The binder covered a surface of mixed chemistry, where beta strands bearing hydrophobic and acidic side chains lay between a charged loop and a helix. The target was a DUF1292 domain-containing protein from Lachnospiraceae, and the binder was a nanobody.

Target sequence: MTLIELQKRLSTENHIIGSLQVECGKRTEVPDIIGIYEENGVFYVYDTNDRGGVVILDEGAEEEMTEALYRRVLKVEKRYLKKRNNI

Starting nanobody: DVQLVESGGGLVQPGGSLRLSCAASGRDLSTYVLGWFRQAPGKEREFIGAIDLSDGNRYYALSEYGRFTISRDNSKNTLYLQMNSLRPEDTAVYYCAAIEDYRRVGADDVDYWGQGTLVTVSS

Backbone model:
Amino acid sequence: MTLIELQKRLSTENHIIGSLQVECGKRTEVPDIIGIYEENGVFYVYDTNDRGGVVILDEGAEEEMTEALYRRVLKVEKRYLKKRNNI
Amino acid sequence: DVQLVESGGGLVQPGGSLRLSCAASGRDLSTYVLGWFRQAPGKEREFIGAIDLSDGNRYYALSEYGRFTISRDNSKNTLYLQMNSLRPEDTAVYYCAAIEDYRRVGADDVDYWGQGTLVTVSS
Repeated sequence: MTLIELQKRLSTENHIIGSLQVECGKRTEVPDIIGIYEENGVFYVYDTNDRGGVVILDEGAEEEMTEALYRRVLKVEKRYLKKRNNI
Repeated sequence: DVQLVESGGGLVQPGGSLRLSCAASGRDLSTYVLGWFRQAPGKEREFIGAIDLSDGNRYYALSEYGRFTISRDNSKNTLYLQMNSLRPEDTAVYYCAAIEDYRRVGADDVDYWGQGTLVTVSS
């Protein structure tokens, strides 16, 4: 999918991922972000840690990386729901 | 308990390469992310990257992205750090670590540390 299609899909599907926010199209150092950005024709899926560090999770073409981010959002939701059920 | 033993440190010329190893053992290793940190003289420990043993996903700090590669031996619990294009600024003690959450990388958030292996990059 494209970045625009990913943004639309995430905004309509209402995933439950706690305080984590999804950034499509830019890199930021704000904590609690998972996102995707493009640099020099390469797309990067990234995360931010509690020390302001950007952590690269995957790299590749737009189609593969938009799908990779989507799968990671689903994985975060699964872990969040599992944690909530154990409370 | 988890035990972590680093090896492969040493002296290397600038522009050179070096491969570090971390032998991991203990209970419930698959519940951890195994990672690499380093500490240069006078600096705080710095996250380099990690691998989640449960799914094989890799995580790399952007600051050194592209020069360092994390891999593992699928037949044993051994983590590798391949370091290329080394610079004098890469001189540090390199630590293997076991972490529950790779997004929490303070020294107090790491569950287990190895003893460290020294890498010196000098002509």

Nothing here was measured: the structures and effects on binding are a prediction model's presumably sensible guesses. Numbering runs sequentially along each chain, not by an antibody scheme, and every swap was made in the binder.

The starting nanobody served as the first lead. Its framework residues Y60 and L62 formed backbone hydrogen bonds with target I56 and V54, while its F47 and Y65 rested against the strands. CDR2 reached target L57 and K75, and CDR3 lay along target D47 to R51.

## Design 1: positions 102 and 105

Y102->S with V105->Q scored far below the starting nanobody. In CDR3, Y102 had hydrogen-bonded to target D47 and leaned on target V55 and L57, while V105 had sat against target N49 and R51. The variant could not be placed reliably, so its contacts were unknown, but the loss of nonpolar surface was a plausible cost.

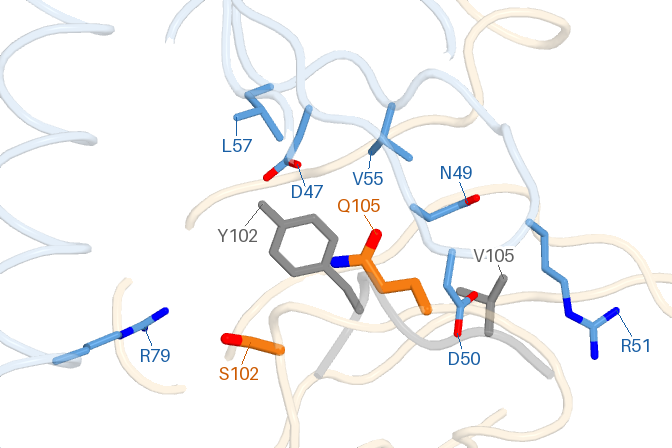
Y102->S and V105->Q are overlaid on the earlier pose near target D47, N49 and V55, with old side chains gray, new ones orange and target residues blue. Dashes in these pictures mark polar contacts in a single prediction; some don't hold up in repeat predictions, and the text doesn't count them.

## Design 2: positions 52, 57 and 102

Predicted binding was much weaker with D52->W, N57->W and Y102->K. In CDR2, D52 and N57 had only grazed R79 and R72 on the target helix. No dependable complex emerged. The tryptophans may have crowded that helix, and the lysine replaced an aromatic contact with the strands.

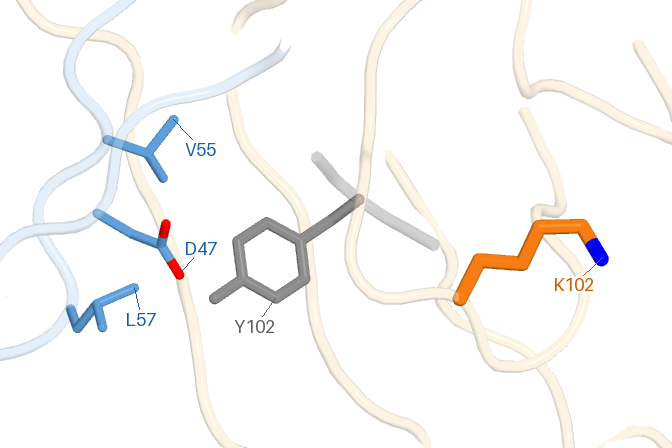
Y102->K is laid onto the earlier pose beside target D47, V55 and L57.

## Design 3: positions 55 and 103

D55->N and R103->Y were together expected to reduce affinity. Binder D55 had formed a salt bridge with target K75, and binder R103 with target D47. The new arrangement was uncertain, but neutral side chains could preserve neither charge pairing, which probably contributed.

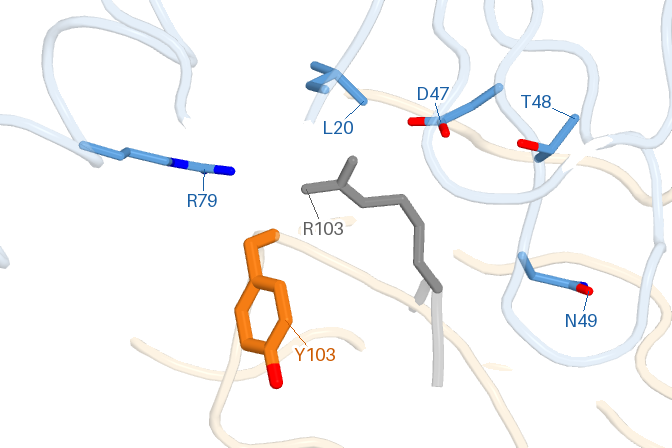
R103->Y is superimposed on the earlier pose near target D47 and N49.

## Design 4: positions 52 and 59

The design carrying D52->S and Y59->N scored far below the current lead. The ring of CDR2 residue Y59 had covered target L57, a role poorly suited to a small, polar asparagine. Serine also removed a negative charge near target R79. With no trustworthy pose, either loss could have mattered.

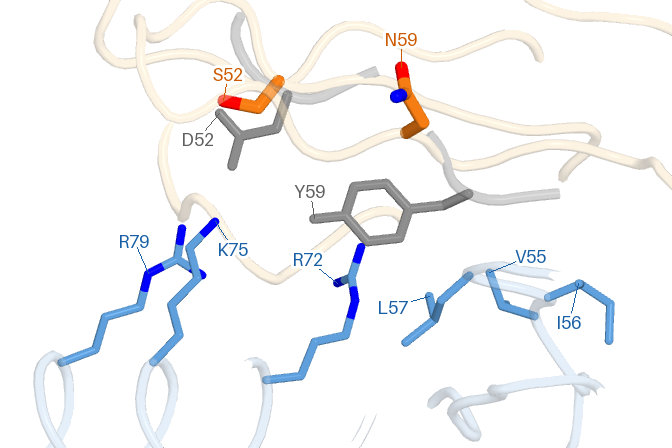
Y59->N and D52->S appear on the earlier pose with target L57, K75 and R79.

## Design 5: positions 52 and 106

D52->L plus G106->Y was predicted to diminish binding sharply. Binder D52 had only brushed target R79, as G106 in CDR3 had brushed target R51. Such light contacts did not explain so large a drop, and the variant's position remained unresolved.

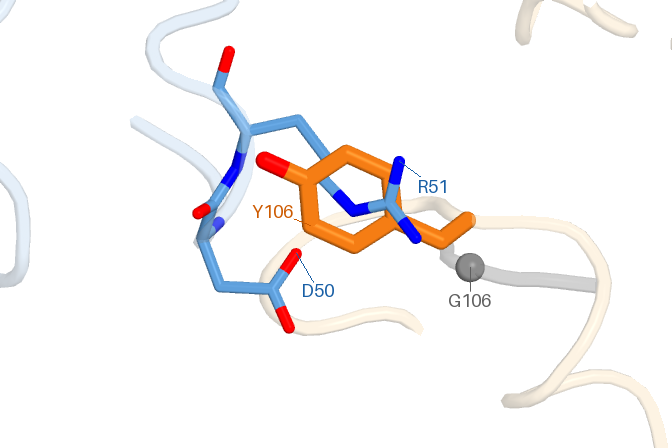
G106->Y is overlaid on the earlier pose next to target D50 and R51.

## Design 6: positions 58, 59 and 104

With R58->L, Y59->D and R104->H, predicted binding was weaker. Binder R58 had skimmed target I56 and L57, and binder R104 had lain against target D50. Putting a carboxylate where Y59 had met the target's leucine was a likely penalty, though no reliable model of the complex confirmed it.

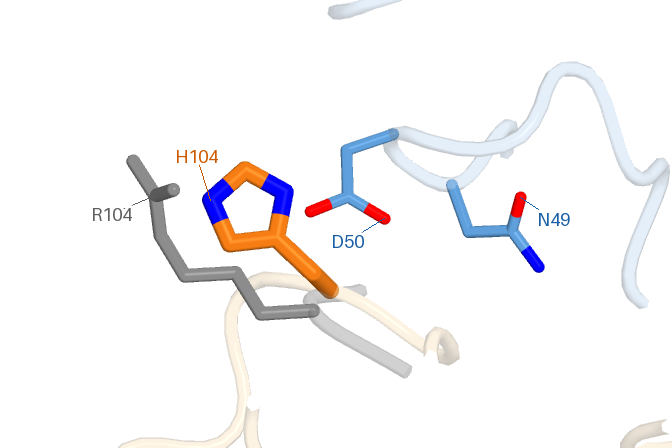
R104->H is set on the earlier pose beside target N49 and D50.

## Design 7: positions 59 and 106

Y59->R and G106->L were expected to reduce affinity greatly. A flexible cation replaced the ring over target L57, and a branched side chain replaced the glycine near target R51. The binding geometry was uncertain. Every replacement of Y59 had accompanied a decline, suggesting that its ring mattered, although none was tested alone.

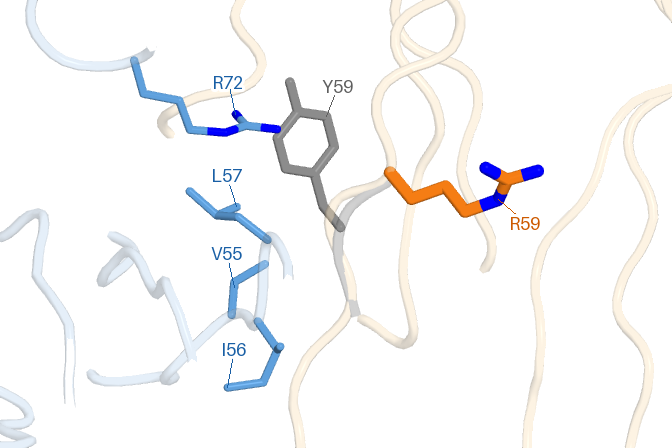
Y59->R is shown on the earlier pose with target I56, L57 and R72.

## Design 8: positions 57, 104 and 105

The combination of N57->F, R104->S and V105->L scored far below the current lead. Binder R104 and V105 had fitted against target N49 to R51, and the swaps may have disturbed that fit. Phenylalanine also put a hydrophobic group near target R72. No credible pose separated these possibilities.

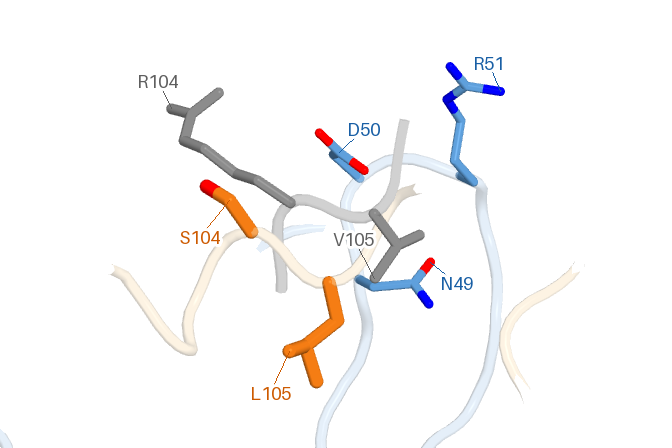
V105->L and R104->S are laid onto the earlier pose along target N49, D50 and R51.

## Design 9: positions 102 and 106

Predicted binding was far weaker after Y102->V and G106->D. Valine lacked the reach that had let tyrosine span target D47, V55 and L57, and any attraction between the new aspartate and target R51 apparently fell short. The complex was poorly defined, and the starting nanobody remained the current lead.

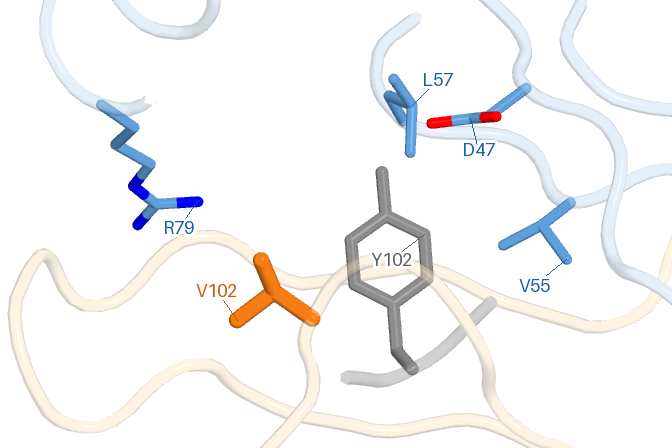
Y102->V is superimposed on the earlier pose near target D47, V55 and L57.

## Design 10: positions 53, 57 and 58

L53->G, N57->D and R58->T were predicted to boost binding greatly, and this design became the current lead. Where binder N57 had merely grazed target R72, D57 lay against it and formed salt bridges with target R71, R72 and K75. Binder D52 also gained a salt bridge to K75.

Position 53 made no steady contact before or after, and T58 touched the target only lightly. A carboxylate facing the helix's cluster of positive charges was thus the likeliest source of the gain, although the other swaps may have helped the loop settle.

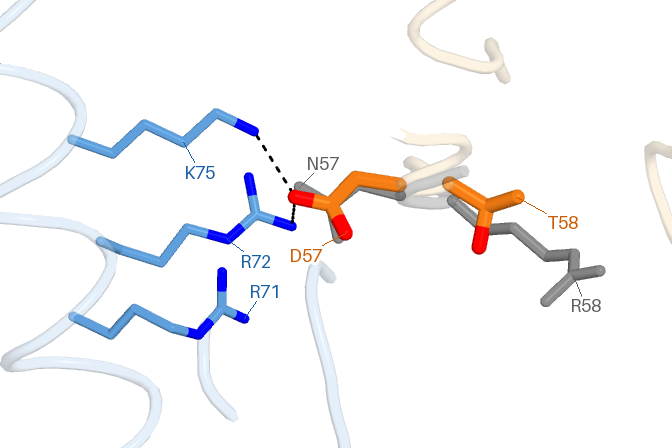
N57->D and R58->T are shown with target R71, R72 and K75.

## Design 11: positions 105 and 106

Adding V105->Y and G106->S was expected to enhance affinity, and both swaps were carried forward. Valine had contacted target N49, D50 and R51; tyrosine hydrogen-bonded to target D47 and spread across D47, N49 and V55. Binder S106 hardly reached target R51.

Meanwhile, binder Y102 let go of D47, and binder R103 lost its backbone hydrogen bond to D50. The new tyrosine seemed to take over this patch, its ring suiting the nonpolar surface and its hydroxyl the acid.

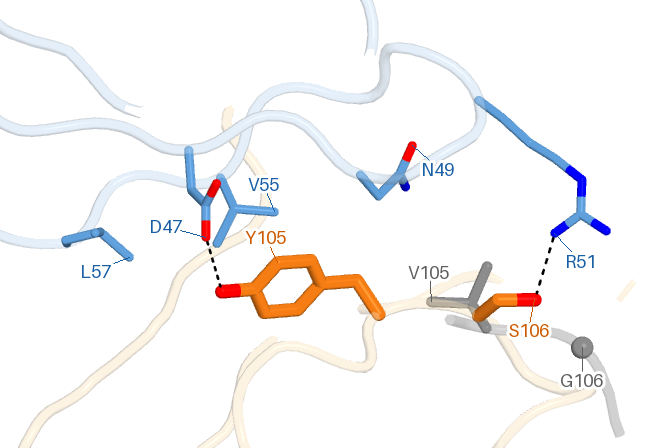
V105->Y and G106->S appear near target D47, N49, R51 and V55, with the old binder laid onto the new pose.

## Design 12: positions 103 and 105

R103->Y with Y105->T scored below the current lead. Binder residue 103 exchanged its salt bridge with target D47 for contact with target K75 and V76. Binder T105 still hydrogen-bonded to D47 and touched target V55, but no longer reached N49.

The nanobody shifted, bringing its T31 and V33 to target R79 while pulling its F47 from V55 and its D57 from target R72. The new helix contacts apparently did not repay those losses.

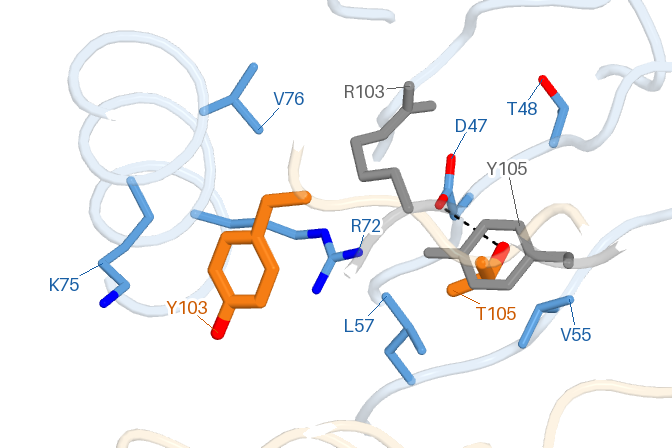
Y105->T and R103->Y are shown among target D47, V55, K75 and V76.

## Design 13: positions 57 and 105

D57->Y and Y105->D were predicted to diminish binding severely. The first removed the charge paired with target R71, R72 and K75; the second put an acid where tyrosine had met target D47. Lost attraction and added repulsion were reasonable explanations, though the variant could not be positioned with confidence.

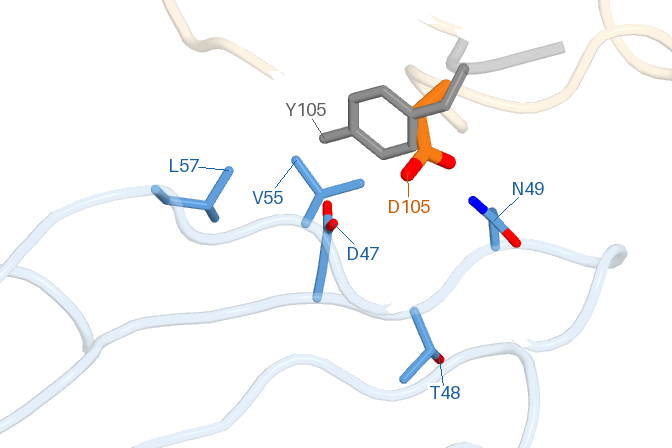
Y105->D is drawn beside target D47, N49 and V55.

## Design 14: positions 55, 102 and 103

Predicted binding was much weaker with D55->Q, Y102->W and R103->Y. These swaps removed the charges that had paired with target K75 and D47. They also enlarged binder Y102, which by then rested on target V76 and R79. No firm pose was found, and the blame could not be divided.

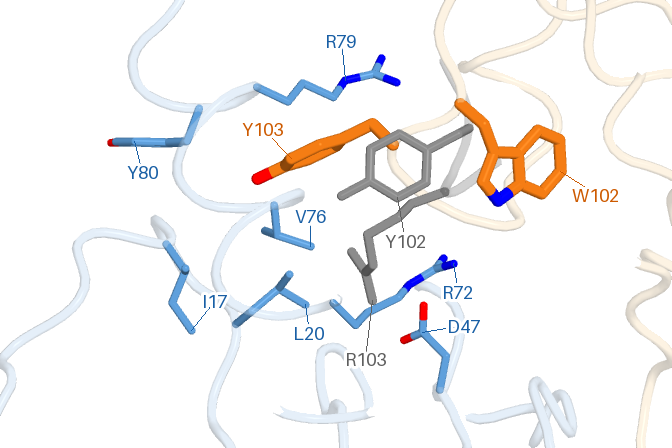
R103->Y and Y102->W appear with target L20, D47, V76 and R79.

## Design 15: positions 99 and 104

The design with I99->S and R104->P scored above the current lead and replaced it. Neither CDR3 position held a steady target contact just before or after the swaps, so direct contacts did not explain the gain. Binder D109, however, no longer sat near the like charge of target D50. Proline may have restrained the loop in a more suitable shape, but its effect was not separated from serine's.

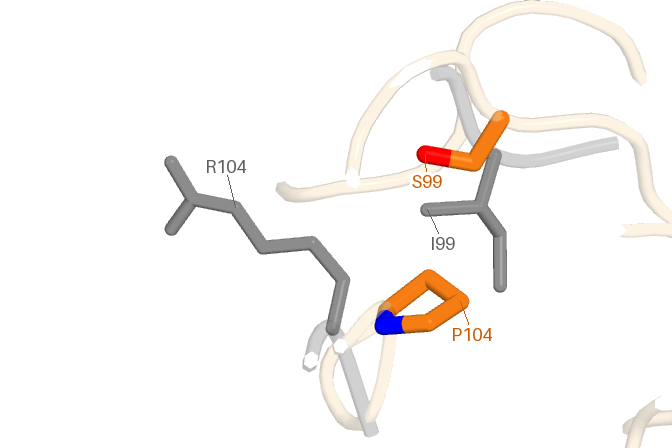
R104->P and I99->S are shown, with no target residue near enough to draw.

## Design 16: positions 57 and 103

D57->S together with R103->F was expected to reduce affinity steeply. Binder D57 had engaged the basic helix, while binder R103 had paired with target D47, touched target L20 and hydrogen-bonded to the backbone of target T48. The new contacts were indeterminate, but losing complementary charges in both regions was the probable cause.

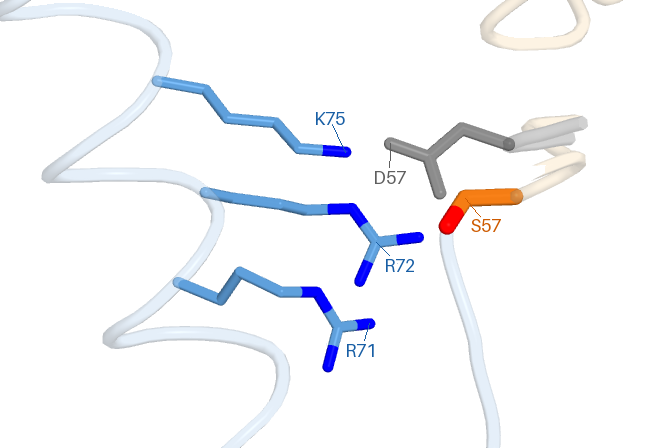
D57->S is drawn with target R71, R72 and K75.

## What the target wanted

Design 15 was the best overall and scored far above the start. It carried L53->G, N57->D, R58->T, I99->S, R104->P, V105->Y and G106->S, and its interface was predicted with confidence.

Final nanobody: DVQLVESGGGLVQPGGSLRLSCAASGRDLSTYVLGWFRQAPGKEREFIGAIDGSDGDTYYALSEYGRFTISRDNSKNTLYLQMNSLRPEDTAVYYCAASEDYRPYSADDVDYWGQGTLVTVSS

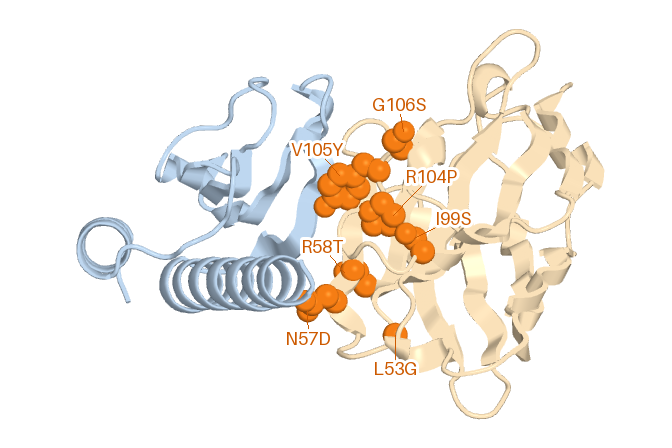
The whole final complex shows the target in pale blue and the binder in pale orange, with side chains changed from the start as orange spheres.

The predictions favored acidic side chains at binder positions 52, 55 and 57, facing R71, R72, K75 and R79 on the target helix. Around target D47 they favored an arginine at binder position 103 and a tyrosine at 105, combining a salt bridge, a hydrogen bond and aromatic packing. Tyrosines also suited binder position 59, over target L57, and position 102, against target V76 and R79. The unchanged framework residues F47, Y60, L62 and Y65 held the target strands through hydrophobic contact and hydrogen bonds.

Because swaps always came in groups, these preferences remained inferences. The predictions disfavored designs that neutralized the CDR2 acids, exchanged R103 for an aromatic residue, replaced the interface tyrosines, or set an acid opposite target D47.